# Redesigning an antibody interface against a DUF86 domain-containing protein

The target is a bacterial DUF86 domain-containing protein, and the binder is an antibody Fv with a heavy chain (HC) and a light chain (LC), each numbered sequentially.

Target sequence: MSKNYTKQDSIILNLQRACEACIDLAMHIVAEQKFGLPQHSRDAFSLLEEHGVISSAVSKKMKAMVGFRNIAVHDYQQLNLGILQAIVEHHLDDFKQFTKAILDYAKKNS

Starting design: VH: QVQLQESGPGLVKPSETLSLTCSISGVSLSNQLWSWIRQSPGKGLEWIGYIFYPGLPLYNPSLKSRLTISVDTSKNQFSLKITSVTAADTAVYYCASLHLKRGTGLDYWGQGTPVTVSS VL: EIVLTQSPATLSVSPGGRASLSCRASQSVDNYLSWYQQKPGQAPRLVIYGASNRATDISPRFSGSRSGTDFNLTISRMQSGDFAVYFCQQSEGGLFTFGQGTKLEIK

Here is the predicted structure of the unmutated complex.
Amino acid sequence: MSKNYTKQDSIILNLQRACEACIDLAMHIVAEQKFGLPQHSRDAFSLLEEHGVISSAVSKKMKAMVGFRNIAVHDYQQLNLGILQAIVEHHLDDFKQFTKAILDYAKKNS
Amino acid sequence: QVQLQESGPGLVKPSETLSLTCSISGVSLSNQLWSWIRQSPGKGLEWIGYIFYPGLPLYNPSLKSRLTISVDTSKNQFSLKITSVTAADTAVYYCASLHLKRGTGLDYWGQGTPVTVSS
Amino acid sequence: EIVLTQSPATLSVSPGGRASLSCRASQSVDNYLSWYQQKPGQAPRLVIYGASNRATDISPRFSGSRSGTDFNLTISRMQSGDFAVYFCQQSEGGLFTFGQGTKLEIK
């Protein structure tokens, strides 16, 4: 059981890295553009949405993925690995949508 | 006590969109996979899809192109839409939940709502 | 696609008897196999999860077991409320599938 968790660790680590990168990027833009003072990572995505940097659809996806990451990090020993992997793999494109929106914003404001 | 209740039209015309809502009480939307399952006389139980609150759906690949599952947080509801329906979509539709931390079974089910696709 | 094959299709058991229902998975599902009971006109009810754990308020007369990809549900001292259709369901791949059901009826 425990000896076969190398795949779990990789999935959770990649999810963590992707979420942190997107949170860091969101926080950077919010601070640089002076959109407000977020209390939590989700606030950063909301501020980007309110100022037209990302769509409501992208904002919802990012908030959901961060919430899912928090559950996976705190409770991964109790989670069904197949469900964890399926959700992560089917939603990897959400991170790409976010980075594309950020890049498009940066081009317009450069 | 946890209660799930399906609602929506019982009759839908071919090629139209089937739209159902599941109302939830007695449990938080978080930490759950909110699921749709259907049952027809000839095909038994078929998993349609689930959503991790509020925006991470995952769909049965055989139906994926026609499905939308979404959550309405303000009403404590989640919904199912199936586009371009045919007679093959006639079934009893159930909503159900699986708790992520327990991870293995659909703990709570609605009572089911029959939907017929017919002219 | 993970296919679950249940056998027999119908099982006749006398009240007070013992039933053993089989579910075979087409590939490994680890312990992510659940059993549901469904009575006419009702929604399915979770009986066993994680191959062998009884759901809340389920009688200890119900037990589940696993041997590789073969899973069994055993019901001892059959009571009138136990006669129903039973389904297995897997969640290993994150894409759920159900067996076709076993009808458990009075002999």

Every structure and effect described here is a model's prediction, and none has been checked by experiment.

## HC L56K

This design replaced HC Leu56, in CDR-H2, with lysine. Once the L56K variant was adopted, the binder was predicted to bind the target much more loosely, so the starting design remained the running best. Leu56 had packed against target Ala64, Met65, Phe68, Ile87 and His91. With Lys56 the model no longer placed the complex confidently, leaving no new contacts to read. A likely reason is that a charged side chain is costly to bury among mostly greasy neighbors.

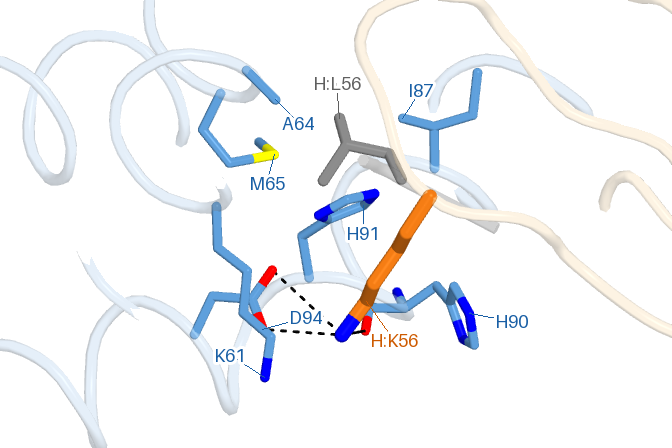
Close-up of HC L56K, with the old side chain gray, the new one orange and target residues, including Ala64, Met65 and Ile87, blue. Each close-up shows one of several predicted models, with close polar atoms joined by dashes; a bond that most other predictions lack is treated as absent in the text.

## LC G94N

Here LC Gly94, in CDR-L3, became asparagine. After G94N, the binder was predicted to bind more loosely, and the starting design was kept. Gly94 had only brushed target Gly82, Ile83 and Ala86, whereas Asn94 settled against Ala86. Elsewhere, the backbone of HC Arg102 gained a hydrogen bond with the backbone of target Gln78, but HC Lys101 lost its contact with target Asp75. Perhaps the added bulk and polarity fitted poorly beside small, nonpolar Ala86.

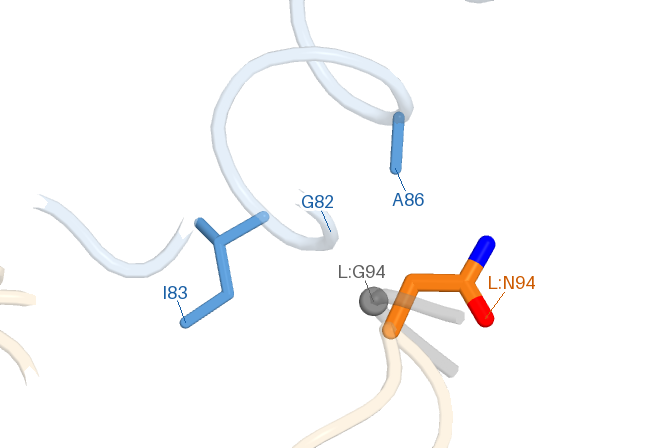
Close-up of LC G94N near target Gly82, Ile83 and Ala86.

## HC F52W

The next replacement put tryptophan at HC Phe52, in CDR-H2. Relative to the running best, F52W did not alter the predicted association with the target, so it was not carried forward. Phe52 had packed on target Gly67, Phe68 and Ile71; Trp52 kept all three and added Ala64. Both side chains are large, aromatic and mostly nonpolar, which may be why they were interchangeable here.

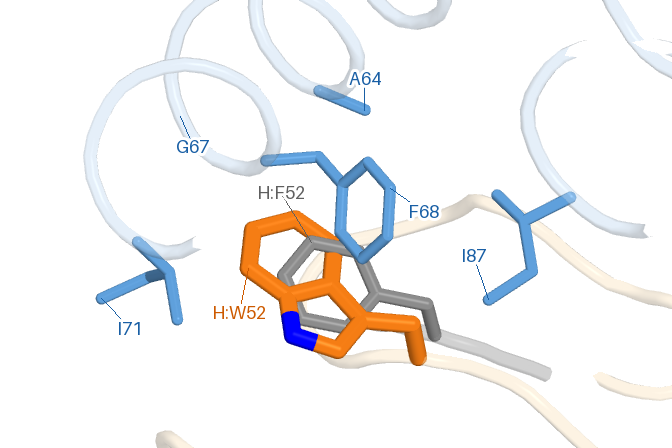
Close-up of HC F52W near target Ala64, Gly67, Phe68 and Ile71.

## HC L56F

This design returned to HC Leu56, now with phenylalanine. In the model, the target associated far less readily with the L56F variant than with the running best, which stayed unchanged. Phe56 touched the same five target residues as Leu56. Around it, though, contacts disappeared: HC Tyr50 with target Ile87, HC Phe52 with Gly67, and HC Pro57 with His91. The larger ring may have crowded its neighbors, suggesting that being nonpolar is not enough at this position.

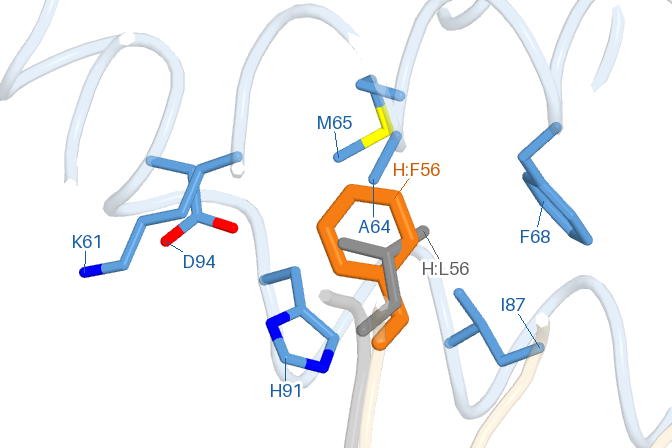
Close-up of HC L56F near target Ala64, Met65, Phe68 and Ile87.

## LC F96Y

In CDR-L3, LC Phe96 was replaced with tyrosine. Computed against the running best, F96Y was flat for binding, and the starting design was retained. Phe96 had packed on target Ile83, while Tyr96 held no steady contact with the target. HC Phe52 also lost its contact with target Gly67. Such losses might have been expected to lower the predicted affinity, so the contacts do not explain the level result.

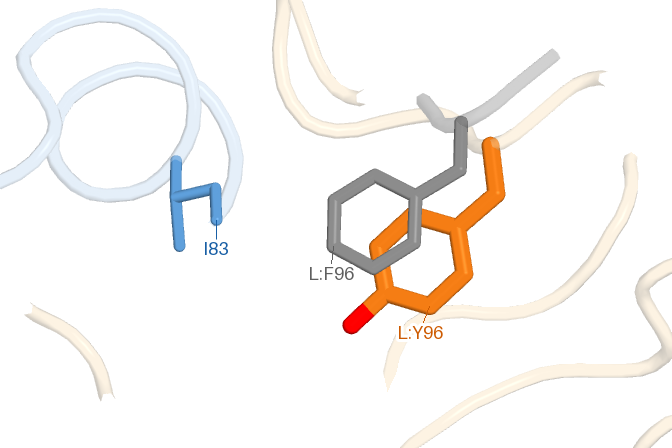
Close-up of LC F96Y near target Ile83.

## HC L58K

This replacement exchanged HC Leu58, in CDR-H2, for lysine. For the L58K variant, predicted affinity for the target fell far below that of the running best, and the edit was dropped. Leu58 had packed on target Ala86, Ile87 and His90. The model gave no dependable placement with Lys58, so its new surroundings are unknown. Giving up a nonpolar side chain for a charged one beside Ala86 and Ile87 is a plausible cause.

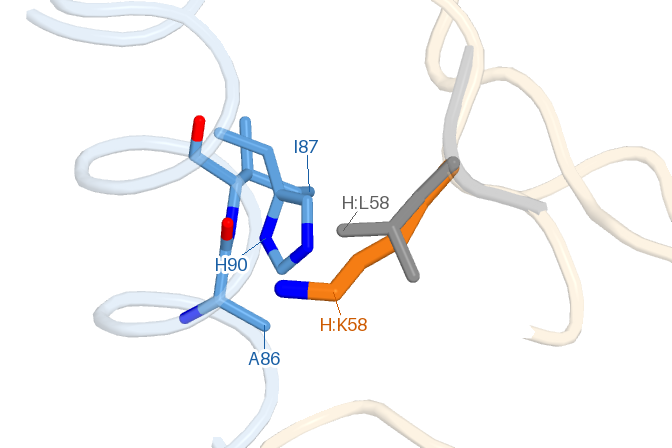
Close-up of HC L58K, with the variant laid onto the earlier design's pose, near target Ala86, Ile87 and His90.

## HC L33W

HC Leu33, in CDR-H1, became tryptophan. Once the L33W variant was adopted, the binder was predicted to bind the target more loosely, leaving the starting design in place. Leu33 had packed on target Ile83 alone; Trp33 reached Phe68 and Ile87 as well. More contact did not bring a better prediction. The much larger side chain may have been awkward to accommodate, though the contacts do not show this directly.

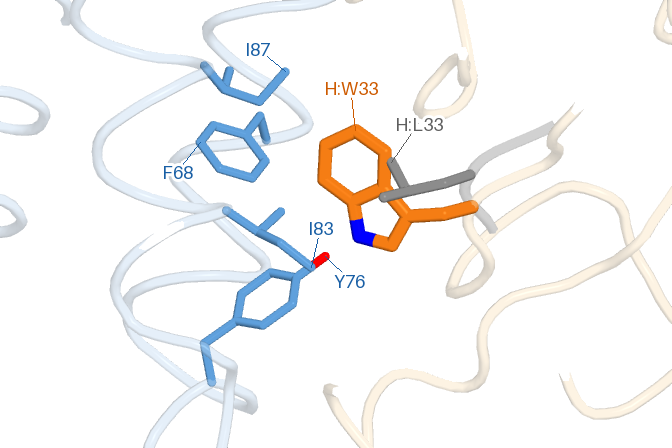
Close-up of HC L33W near target Phe68, Ile83 and Ile87.

## HC F52R

HC Phe52 was changed again, this time to arginine. After F52R, the binder was predicted to bind much more loosely, and the edit was not kept. Phe52's contacts with target Gly67, Phe68 and Ile71 had no reliable replacement, because the variant's complex could not be placed with confidence. Where tryptophan had been tolerated, a positive charge probably suited the nonpolar surroundings badly.

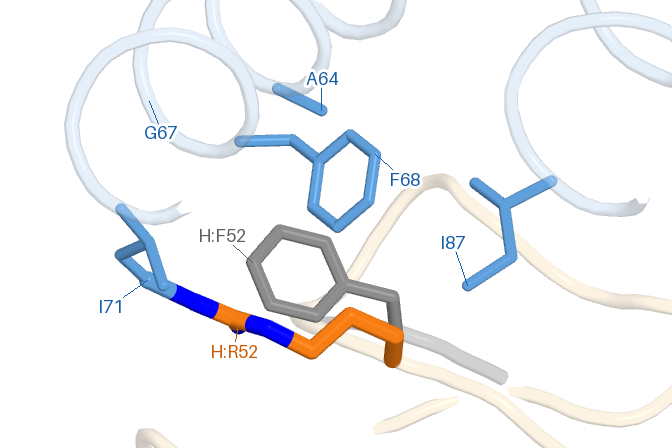
Close-up of HC F52R near target Gly67, Phe68 and Ile71.

## HC L33R

At HC Leu33, this design introduced arginine. Relative to the running best, L33R greatly weakened the predicted association with the target, so the starting design carried on. Leu33's packing on target Ile83 was the contact at stake, and the model offered no trustworthy view of what Arg33 did instead. Charge next to a nonpolar isoleucine is the likely problem.

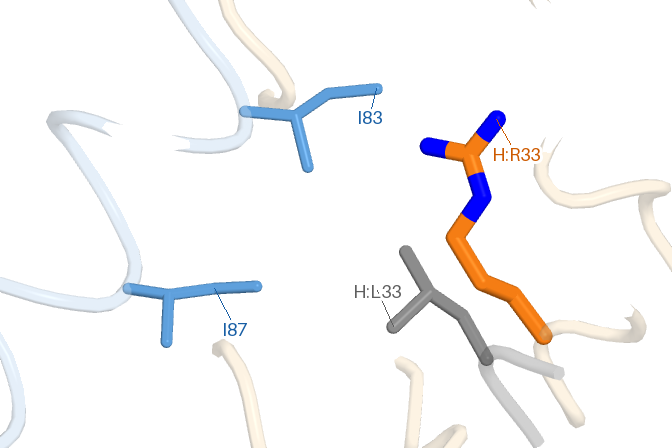
Close-up of HC L33R near target Ile83 and Ile87.

## HC P57D

This design replaced HC Pro57, in CDR-H2, with aspartate. In the model, the target associated more readily with the P57D variant than with the running best, and P57D became the new running best. Pro57 had packed on target His91 and hydrogen-bonded to it through its backbone. Asp57 kept the backbone bond and added a second hydrogen bond to His91. That extra polar interaction, which proline's side chain cannot make, may account for the predicted gain.

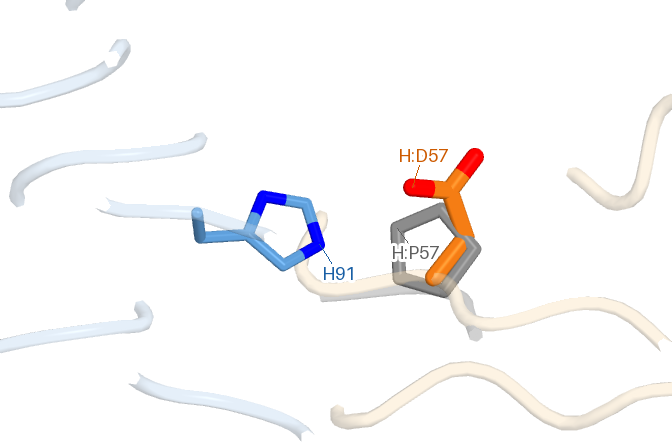
Close-up of HC P57D near target His91.

## HC L56H

With P57D in place, HC Leu56 was replaced with histidine. Computed against the running best, L56H was strongly negative for binding, and the P57D design stood. Leu56 still had its five target partners, Ala64, Met65, Phe68, Ile87 and His91, but the complex with His56 had no confident placement. A more polar ring probably made a poor substitute for leucine in this largely nonpolar setting.

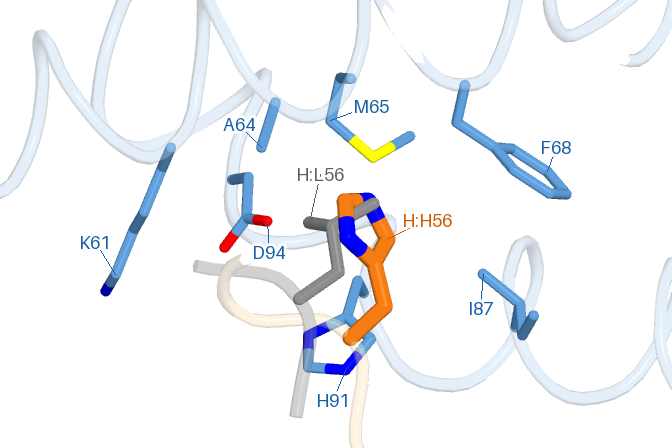
Close-up of HC L56H near target Ala64, Met65, Phe68 and Ile87.

## LC D30S

This replacement turned LC Asp30, in CDR-L1, into serine. For the D30S variant, predicted affinity for the target rose relative to the running best, so D30S was carried forward alongside P57D. Neither Asp30 nor Ser30 made a steady contact with the target. The edit removed a negative charge, but the contacts do not explain why the prediction improved.

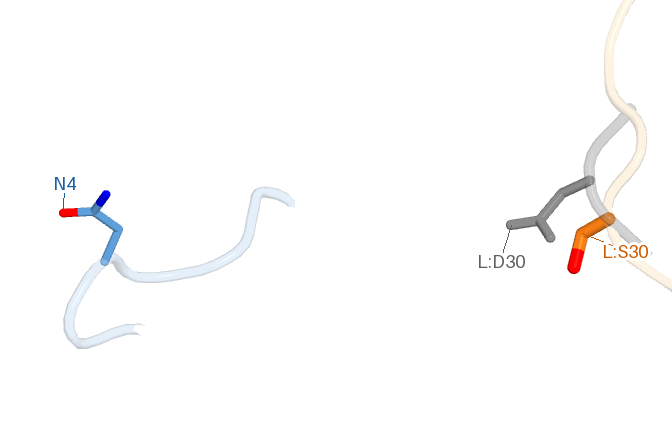
Close-up of LC D30S, with target Asn4 drawn.

## HC L100F

In CDR-H3, HC Leu100 was replaced with phenylalanine. Once the L100F variant was adopted, the binder was predicted to bind the target much more loosely, and the running best was unchanged. Leu100 had packed on target Phe68, Leu79 and Ile83; Phe100 kept these and added Ile71. Meanwhile, HC Phe52 lost target Ala64 and HC Lys101 lost Ile71. The bulkier ring may have disturbed neighboring packing.

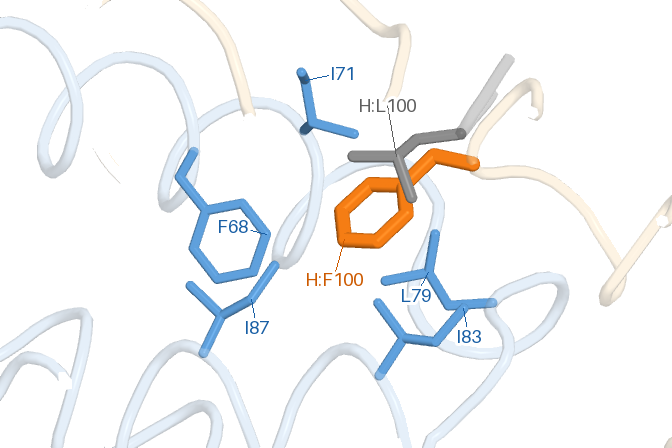
Close-up of HC L100F near target Phe68, Ile71, Leu79 and Ile83.

## HC L56Y

HC Leu56 was next replaced with tyrosine. After L56Y, the binder was predicted to bind much more loosely, so leucine was retained. The complex again lacked a confident placement, leaving the fate of Leu56's target contacts unclear. Tyrosine is both larger and more polar than leucine, and either property could have counted against it.

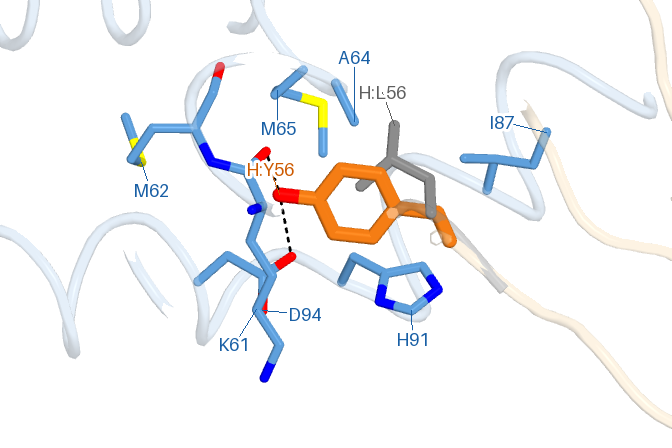
Close-up of HC L56Y near target Ala64, Met65 and Ile87.

## HC F52L

This design replaced HC Phe52 with leucine. Relative to the running best, F52L weakened the predicted association with the target and was set aside. Phe52 had by now packed on target Ala64, Gly67, Phe68 and Ile71, while Leu52 held only Phe68. Nearby, HC Leu100 gained target Ile71 but lost Ile83. Leucine is nonpolar too, so the smaller, non-aromatic side chain probably covered too little of the surface.

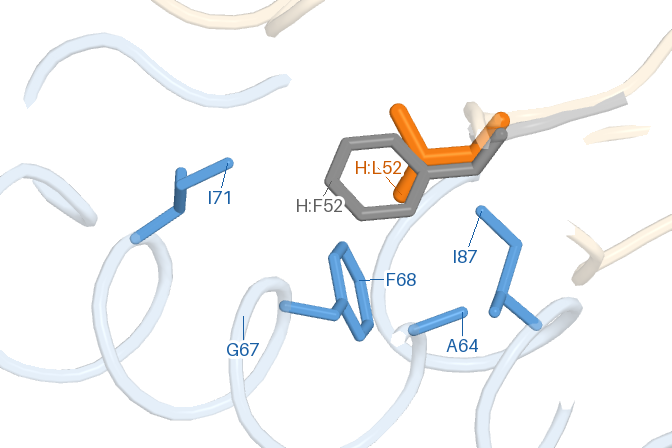
Close-up of HC F52L near target Ala64, Gly67, Phe68 and Ile71.

## LC G94R

LC Gly94 was changed once more, to arginine. In the model, the target associated far less readily with the G94R variant than with the running best, which was kept. Arg94 packed on target His90 and hydrogen-bonded to it. New contacts also formed around HC Leu100, Lys101 and Arg102, but HC Phe52 lost target Ala64 and Gly67, and HC Pro54 lost Lys60. The large side chain may have cost more packing in CDR-H2 than its own bond repaid.

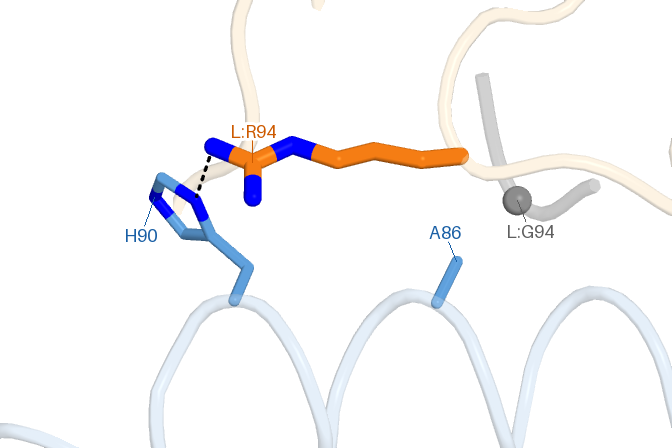
Close-up of LC G94R, with the old binder laid onto the new pose, near target Ala86 and His90.

## HC P54E

This design replaced HC Pro54, in CDR-H2, with glutamate. Computed against the running best, P54E was positive for binding and was carried forward. Pro54 had packed on target Lys60, Lys63 and Ala64, whereas Glu54 kept only Lys60. HC Leu100 also exchanged target Ile83 for Ile71. Fewer contacts did not mean a poorer prediction, perhaps because a negative charge suits a surface carrying two lysines.

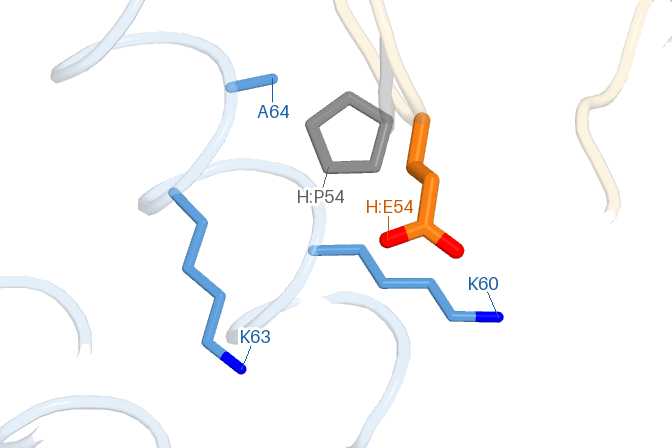
Close-up of HC P54E near target Lys60, Lys63 and Ala64.

## The final design

The P54E design ended as the overall best, combining HC P57D, LC D30S and HC P54E. Its predicted binding was far better than the starting design's, with a confidently modeled interface.

Final design: VH: QVQLQESGPGLVKPSETLSLTCSISGVSLSNQLWSWIRQSPGKGLEWIGYIFYEGLDLYNPSLKSRLTISVDTSKNQFSLKITSVTAADTAVYYCASLHLKRGTGLDYWGQGTPVTVSS VL: EIVLTQSPATLSVSPGGRASLSCRASQSVSNYLSWYQQKPGQAPRLVIYGASNRATDISPRFSGSRSGTDFNLTISRMQSGDFAVYFCQQSEGGLFTFGQGTKLEIK

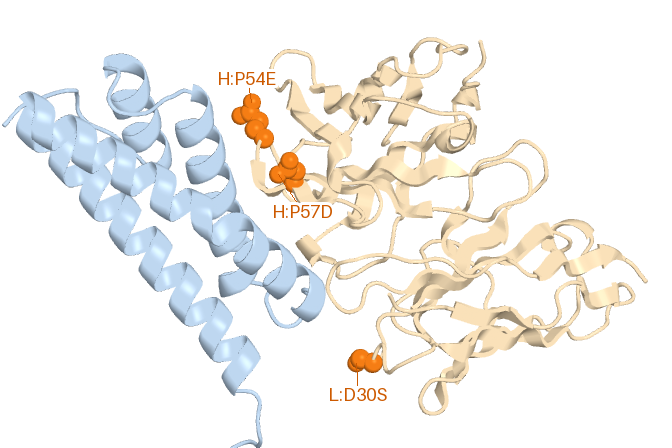
The whole final complex, with the target pale blue, the binder pale orange and the side chains that differ from the start as orange spheres.

## What this target wants from a binder

The predictions favor a nonpolar core built from the heavy chain. HC Leu56 is its most demanding position: lysine, phenylalanine, histidine and tyrosine all fared far worse against the patch formed by target Ala64, Met65, Phe68, Ile87 and His91. HC Phe52 calls for a large aromatic side chain; tryptophan held level, leucine lost ground and arginine lost much more. Leucine was also preferred at HC 33, 58 and 100 over the few alternatives tried, with extra bulk disfavored at 33 and 100 and positive charge at 33 and 58.

At the edge, polar and negatively charged side chains become useful. Aspartate at HC 57 pairs with target His91, and glutamate at HC 54 sits by target Lys60.

On the light chain, glycine at 94 is favored over asparagine and especially arginine. Position 96 accepted phenylalanine or tyrosine equally, while serine at 30 improved the prediction for reasons the contacts do not reveal.

The main things to avoid are positive charge within the nonpolar core and the assumption that more contacts mean better predicted binding: HC L33W and HC L100F both gained target contacts at the edited residue, yet both were predicted to lose affinity.